Side-chain swaps in a nanobody against a Lactobacillus toxin domain

The site on this polymorphic toxin type 50 domain-containing protein from Lactobacillus poses a mixed chemical problem. Aliphatic and aromatic side chains lie among charges of both signs and exposed loop backbone, so a binder must cover greasy surface without stranding polar groups. Every structure and binding effect described here is a plausible estimate from a computer model, and none has been measured.

Target sequence: MKTGKFDWNELNAEQYNKHVKGTPEFDNYAKGRKRPVSELIISPVETQALIDKYGKKRQNTDKQKVLFNHNSYIGLWADINGNYYPTKQGRIGYSKRGCHVTPQKPDYLK

Starting nanobody: DVQLQASGGGSVQAGGSLRLSCVASQNVSTFLMIGWYRQVPGSQRERVALIVYDGTRYAGSVEGRFTISRDNAKNSIYLQMNNLKPEDSAVYYCRALRGNEYWGQGTQVTVSS

Backbone model:
Amino acid sequence: MKTGKFDWNELNAEQYNKHVKGTPEFDNYAKGRKRPVSELIISPVETQALIDKYGKKRQNTDKQKVLFNHNSYIGLWADINGNYYPTKQGRIGYSKRGCHVTPQKPDYLK
Amino acid sequence: DVQLQASGGGSVQAGGSLRLSCVASQNVSTFLMIGWYRQVPGSQRERVALIVYDGTRYAGSVEGRFTISRDNAKNSIYLQMNNLKPEDSAVYYCRALRGNEYWGQGTQVTVSS
Repeated sequence: MKTGKFDWNELNAEQYNKHVKGTPEFDNYAKGRKRPVSELIISPVETQALIDKYGKKRQNTDKQKVLFNHNSYIGLWADINGNYYPTKQGRIGYSKRGCHVTPQKPDYLK
Repeated sequence: DVQLQASGGGSVQAGGSLRLSCVASQNVSTFLMIGWYRQVPGSQRERVALIVYDGTRYAGSVEGRFTISRDNAKNSIYLQMNNLKPEDSAVYYCRALRGNEYWGQGTQVTVSS
């Protein structure tokens, strides 16, 4: 059993890299999926800033997610057909090993 | 289908300038994102500069030195690179999104000290 306390607000580097075009993590993640991988276009420092700004302070469960709308583009959202669309919207996902940000479908497509 | 043709690379001494060009087979005004990326052998591909709709973004290492632009009349995307440093040496690739993504073939930039 873990000590019962985690810092869920720290960006997980591996999870971040799964959404960065050009990394081995991105390529490996893309191989195992039927859907294209949505891409972050912001740095780890910028990503941590989004988590700090929009994220919840420490979570009681590792399954929670936070949706947010930012004021500048954070990524390229991929649809099922392989098309990419710039988005200001994201989702912060939490796990026992920290958190990550995934681009979300932009409002102008809804 | 979109084809991107990159050019303008070459060898230059540190402190010099180069202008990269990328000519598109389609009207560049229809692209949702236009960008330049670079890659050194054995390293991952790095984002350098992007135009996303009407906003620009730059990697911190090139901000203030590089300028991305487009010229709709010439169907071209440019990267003006000033005050070049040896660490800017790489193959530079242009990228465009119009739903699908498209890449240029790359152009080599070599900066000697």

Residues are numbered sequentially along each chain, with no antibody scheme. At the outset, the binder's CDR2 lies against target Ile41, Tyr73 and Pro86, its CDR3 meets target Lys21, Glu39, Leu76 and Tyr84, and CDR1 and the framework add further contacts. All swaps are in the binder, and each design is compared with the template, the best sequence up to that point.

L32K, in CDR1, gives a predicted gain. Lysine lies against target Tyr85 and Pro86 as leucine did, while binder Met33 reaches target Leu76 and a hydrogen bond to target Asn83 disappears. Lysine's hydrocarbon stem may preserve the packing while its tip suits solvent better. The swap enters the template.

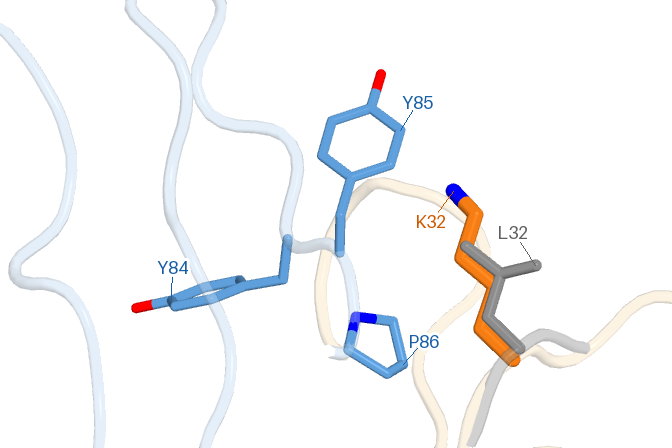
L32K beside target Tyr84, Tyr85 and Pro86, with the old side chain gray, the new one orange and target residues blue. These views use one predicted model apiece and draw its polar contacts as dashes; a bond that most other predictions lack is treated as absent in the text.

R57F, in CDR2, is computed to be unfavorable. Arginine forms a salt bridge with target Glu46 and a hydrogen bond to the Ile41 backbone. Phenylalanine keeps the packing on target Ile41 and Ile42 and adds Tyr73, which apparently cannot repay the lost polar bonds.

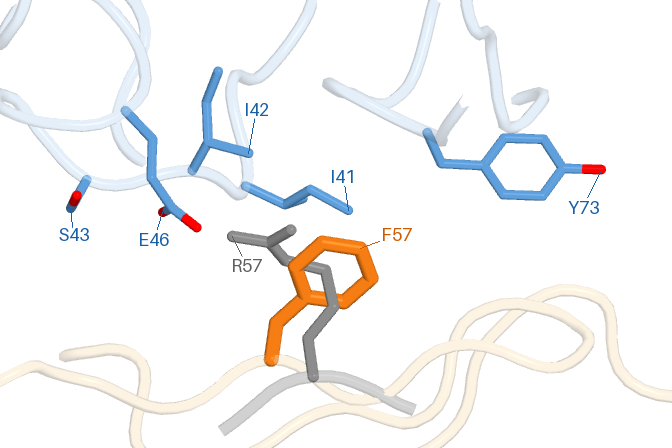
R57F with target Ile41, Ile42, Glu46 and Tyr73.

With V52W, in CDR2, predicted affinity falls sharply. Valine rests on target Tyr73 and Pro86, whereas the tryptophan variant cannot be placed reliably on the target. The indole may simply be too large.

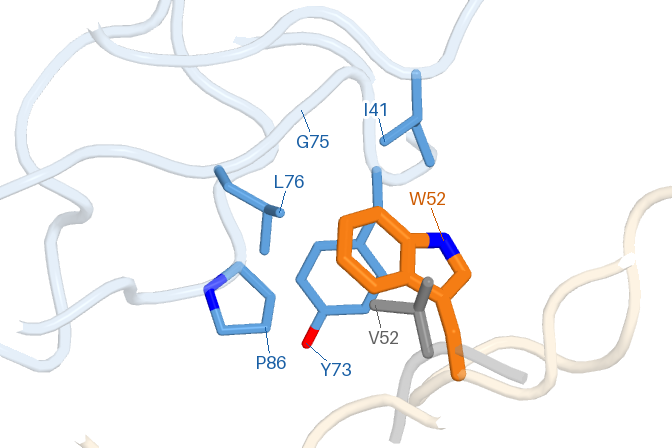
V52W among target Ile41, Tyr73, Leu76 and Pro86.

L50I in CDR2 and N100R in CDR3 together come out ahead in the prediction. Isoleucine retains leucine's contact with target Ile41. Asparagine only grazed target Gly82 and Asn83, while the arginine residue hydrogen-bonds to Asn83 through its own backbone. The contact of binder Met33 with target Leu76 lapses. Neither swap can be credited alone, and both join the template.

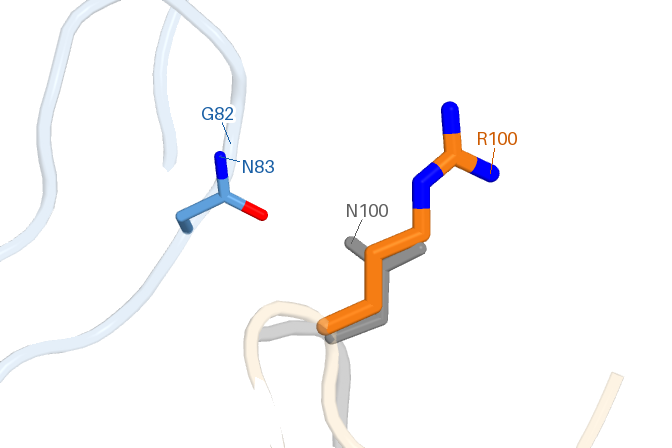
N100R near target Gly82 and Asn83.

Y53F, in CDR2, leaves predicted affinity about level. The ring still covers target Tyr73 and Pro86 and now touches Tyr108, although binder Lys32 loses a hydrogen bond it has acquired to the target Tyr84 backbone. The hydroxyl seems dispensable, but the template keeps tyrosine.

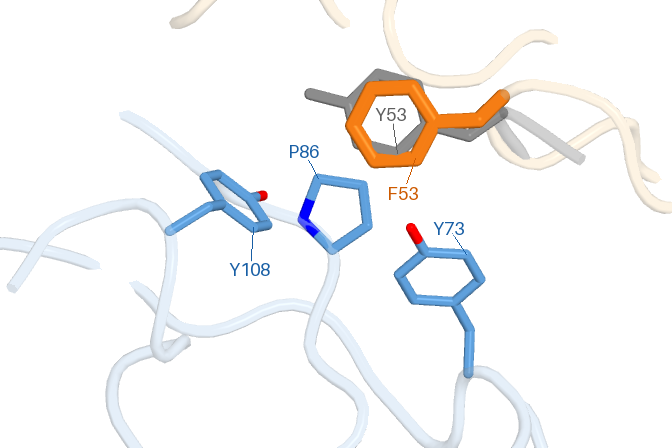
Y53F with target Tyr73, Pro86 and Tyr108.

R57K is computed to be roughly neutral and is not adopted. Lysine still lies along target Ile41 and Ile42, and bonds to the backbone of Tyr73 instead of Ile41. The salt bridge to target Glu46 is gone, suggesting that a long, positive hydrogen-bond donor matters more than that particular pairing.

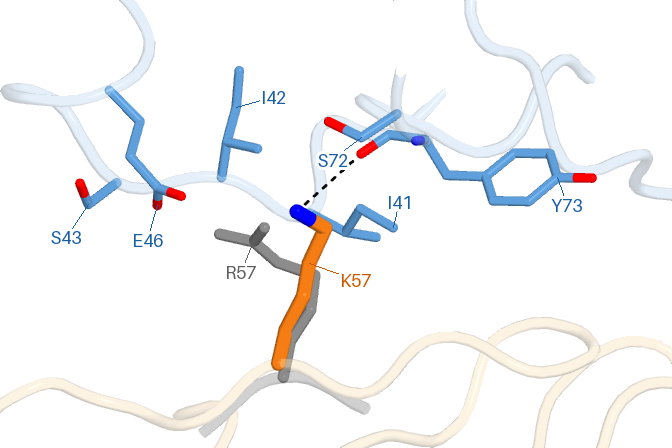
R57K with target Ile41, Ile42, Glu46 and Tyr73.

R95S, in CDR3, brings a large predicted loss. Arginine pairs with target Glu39 despite the like charge of nearby Lys21. Serine is too short to replace it, and the model finds no dependable binding arrangement, so the salt bridge may be an anchor.

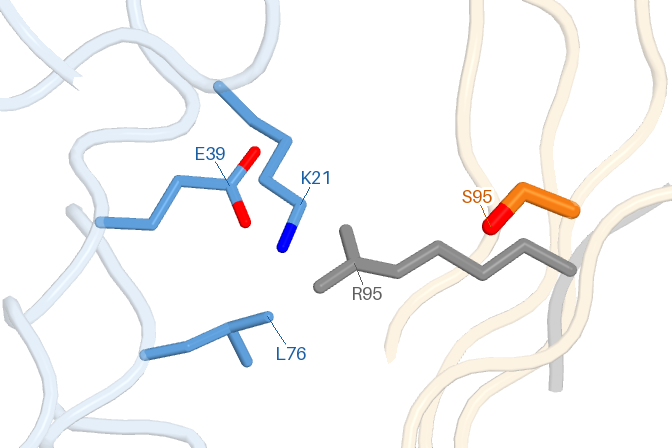
R95S near target Lys21, Glu39 and Leu76.

The pair I50N and R100K underperforms in silico. Asparagine largely withdraws from target Ile41, and lysine bonds to the target Asn81 backbone in place of the link to Asn83. Binder Lys32 also loses contacts with target Tyr84 and Tyr85. Weaker hydrophobic cover of Ile41 is a plausible cause, though the two swaps are not separated.

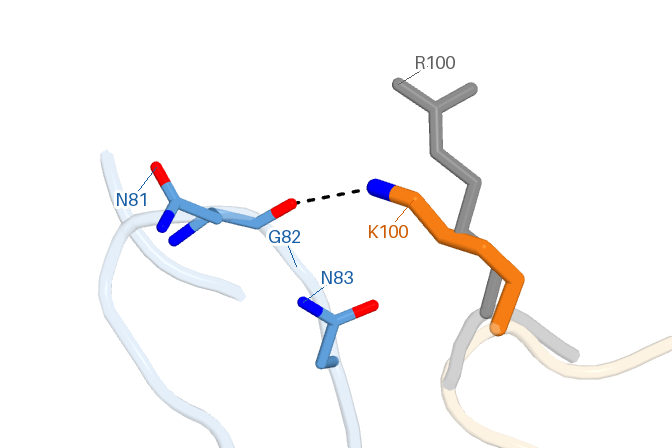
R100K beside target Asn81, Gly82 and Asn83.

Y53K combined with G99L, in CDR3, comes out behind in the prediction. Lysine touches target Tyr73 but gives up Pro86. Leucine preserves glycine's backbone-to-backbone hydrogen bond with target Tyr84 and adds packing on Asn83 and Tyr85. The missing ring may outweigh those additions, but either swap could be responsible.

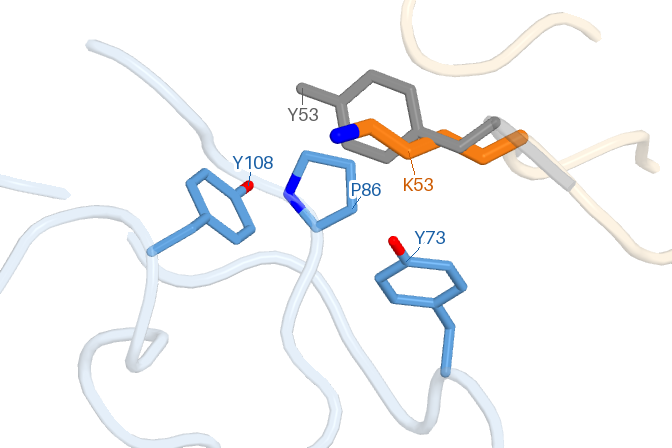
Y53K with target Tyr73, Pro86 and Tyr108.

D54T, in CDR2, is computed to be strongly unfavorable. Both residues merely brush target Tyr73, yet the binder shifts and loses contacts with target Ile42, Leu76 and Tyr84. Local contacts do not explain this. Aspartate may help shape the binder's loop.

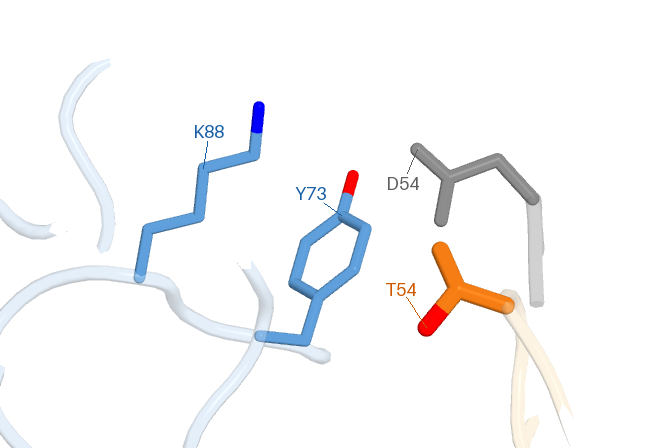
D54T near target Tyr73 and Lys88.

V52M makes little difference in silico, and valine stays. Methionine keeps target Tyr73 and Pro86 and extends to Ile41. The binder gains backbone-directed hydrogen bonds to target Gly22 and Tyr73, but loses one to Ile41 along with some packing by its other residues. A flexible chain can apparently adapt to this space.

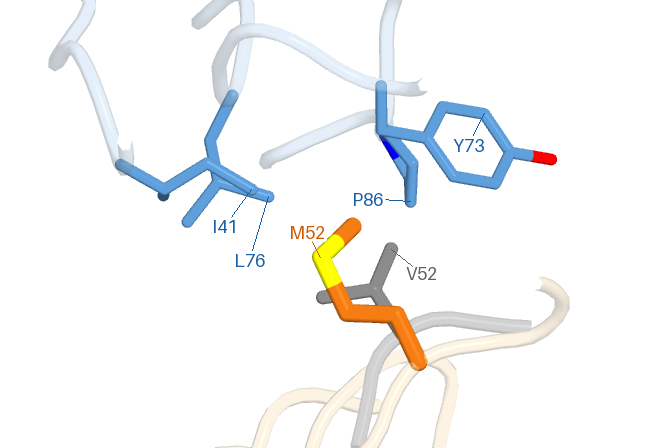
V52M among target Ile41, Tyr73, Leu76 and Pro86.

Predicted affinity falls steeply with R57Y. Tyrosine meets target Ile41 and Tyr73 and bonds to the Tyr73 backbone, but abandons Ile42, Glu46 and the Ile41 hydrogen bond. Lysine also bonds to the Tyr73 backbone, so that link seems insufficient without its charge or flexibility.

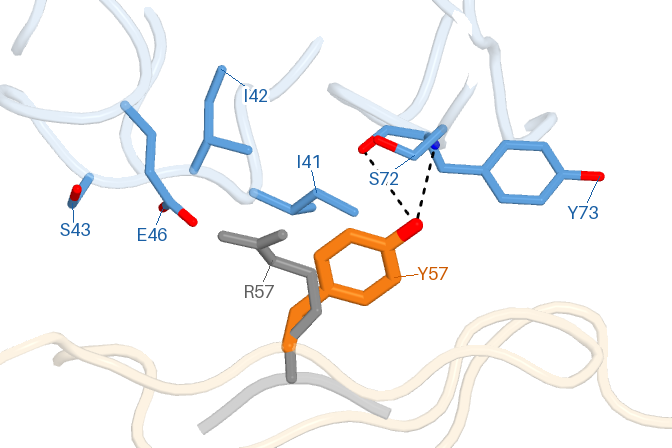
R57Y with target Ile41, Ile42, Glu46 and Tyr73.

R57V underperforms by a wide margin in silico. Of arginine's contacts, only the packing on target Ile41 survives. A new hydrogen bond from binder Tyr37 to target Glu39 evidently does not compensate for a short, uncharged side chain.

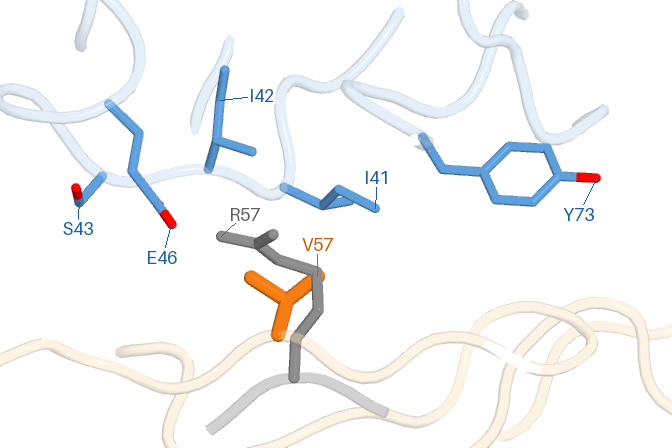
R57V with target Ile41, Ile42, Glu46 and Tyr73.

R95H together with G99F produces a large predicted loss. Neither new residue holds a stable contact, so the salt bridge to target Glu39 and the backbone pairing with Tyr84 both vanish, and the binder moves. This agrees with a need for arginine at binder position 95, although the phenylalanine may contribute.

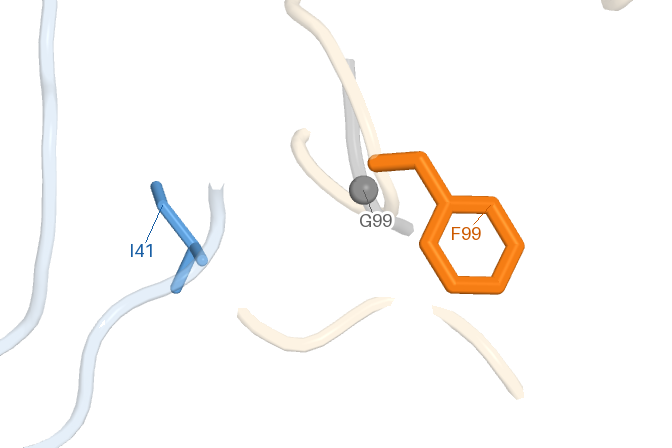
G99F and target Ile41, with the template superposed on this design's pose.

V52F comes out far behind in the prediction. The ring adds target Ile41 and Leu76 to valine's contacts, but binder Lys32 leaves target Tyr85 and binder Arg57 leaves target Ile42. As with tryptophan, rigid bulk probably crowds the interface, even though the residue itself touches more.

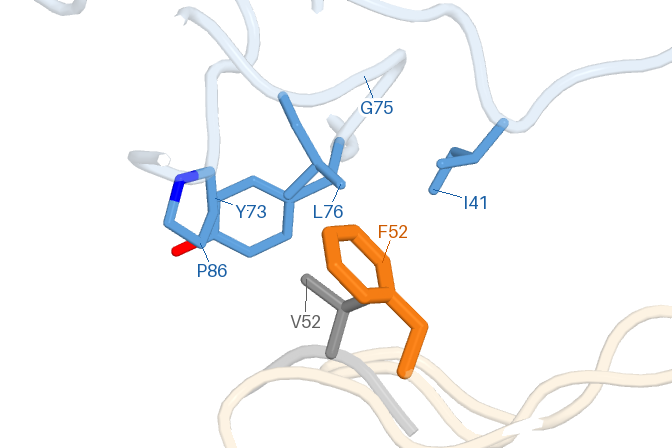
V52F among target Ile41, Tyr73, Leu76 and Pro86.

R57I is computed to be markedly unfavorable. Like valine, isoleucine holds on to target Ile41 alone, without arginine's hydrogen bond, salt bridge or reach to Ile42. Hydrophobic contact does not appear to be enough here.

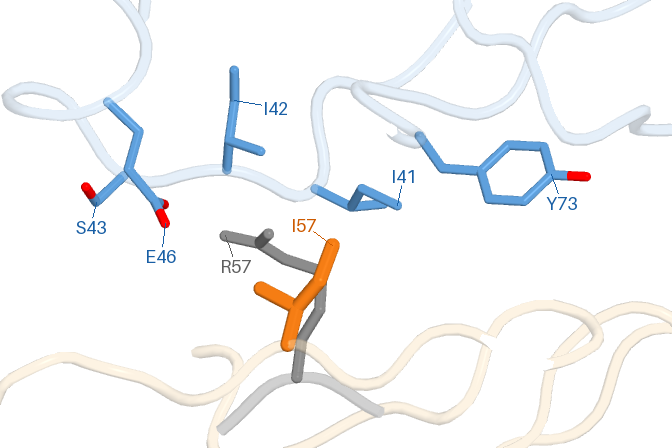
R57I with target Ile41, Ile42, Glu46 and Tyr73.

With L97I, in CDR3, predicted affinity rises. Both isomers sit against target Leu76 and Tyr84, and the additions occur elsewhere. Binder Met33 regains target Leu76, binder Glu101 leans on target Tyr84, and binder Arg45 pairs backbones with target Gly22. Branching closer to the main chain may seat the loop better. The template takes this swap.

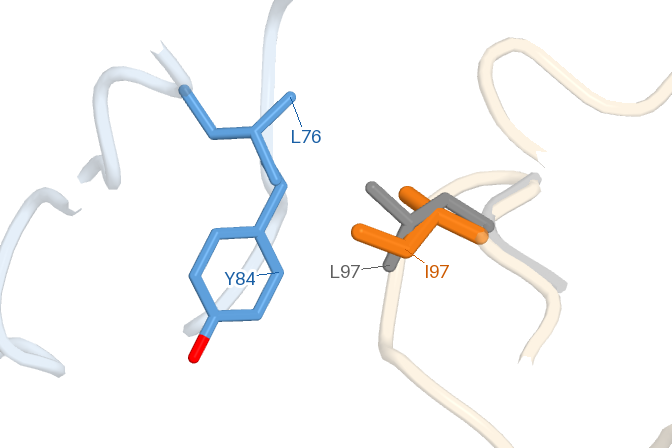
L97I against target Leu76 and Tyr84.

I97K incurs a severe predicted loss. Isoleucine's fit against target Leu76 and Tyr84 gives way to a complex that cannot be modelled with confidence. A charged tip is probably costly in this hydrophobic patch.

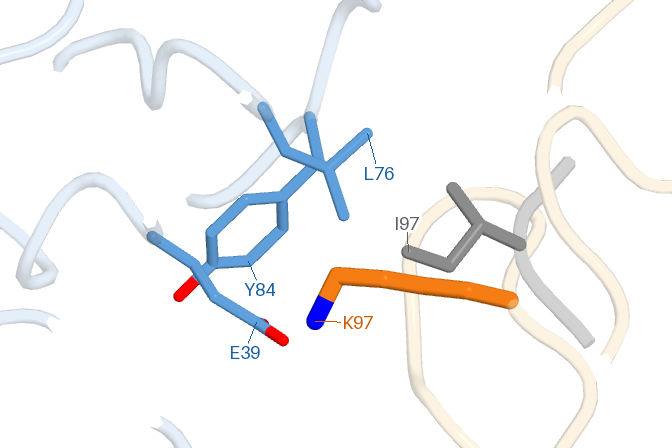
I97K near target Glu39, Leu76 and Tyr84.

E101Y, in CDR3, underperforms in silico. Tyrosine still touches target Tyr84, but exchanges the salt bridge with Lys21 for a hydrogen bond and packing. The bond from binder Arg45 to target Gly22 also goes. That lysine seems to prefer an opposite charge, and glutamate is retained.

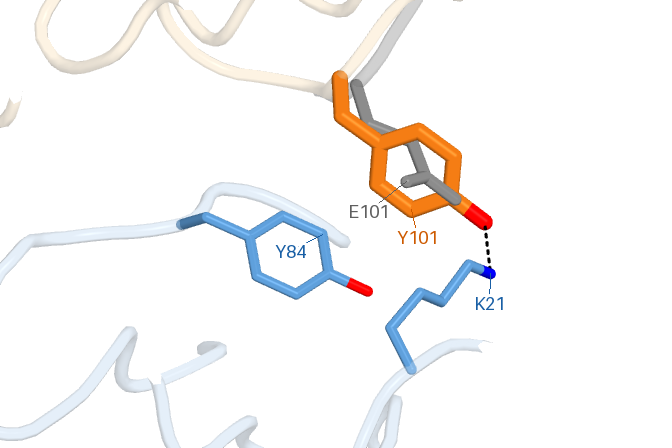
E101Y with target Lys21 and Tyr84.

The best design overall carries L32K, L50I, L97I and N100R. It far outperforms the starting nanobody in silico, and its interface is modelled with confidence.

Final sequence: DVQLQASGGGSVQAGGSLRLSCVASQNVSTFKMIGWYRQVPGSQRERVAIIVYDGTRYAGSVEGRFTISRDNAKNSIYLQMNNLKPEDSAVYYCRAIRGREYWGQGTQVTVSS

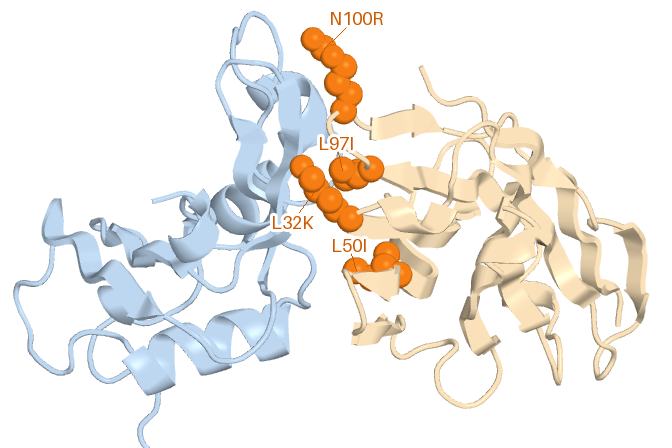
The final complex, with the target pale blue, the binder pale orange and side chains that differ from the start as orange spheres.

Against this target, the predictions favor moderate hydrophobic side chains flanked by well-placed charges. For packing, they favor binder Ile97 against target Leu76 and Tyr84, an aliphatic residue at binder position 50 on target Ile41, valine or methionine at binder position 52, and an aromatic ring at binder position 53 over target Tyr73 and Pro86. For charge, they favor binder Arg95 facing target Glu39, binder Glu101 facing target Lys21, and arginine or lysine at binder position 57 along the target's Ile41 loop. Binder Lys32 and Asp54 are also preferred, while the evidence on positions 50, 99 and 100 comes only from paired swaps. Within the binder, the predictions argue against aromatic bulk at 52, threonine at 54, uncharged replacements at 57, a shortened side chain at 95, lysine at 97 and tyrosine in place of the acid at 101.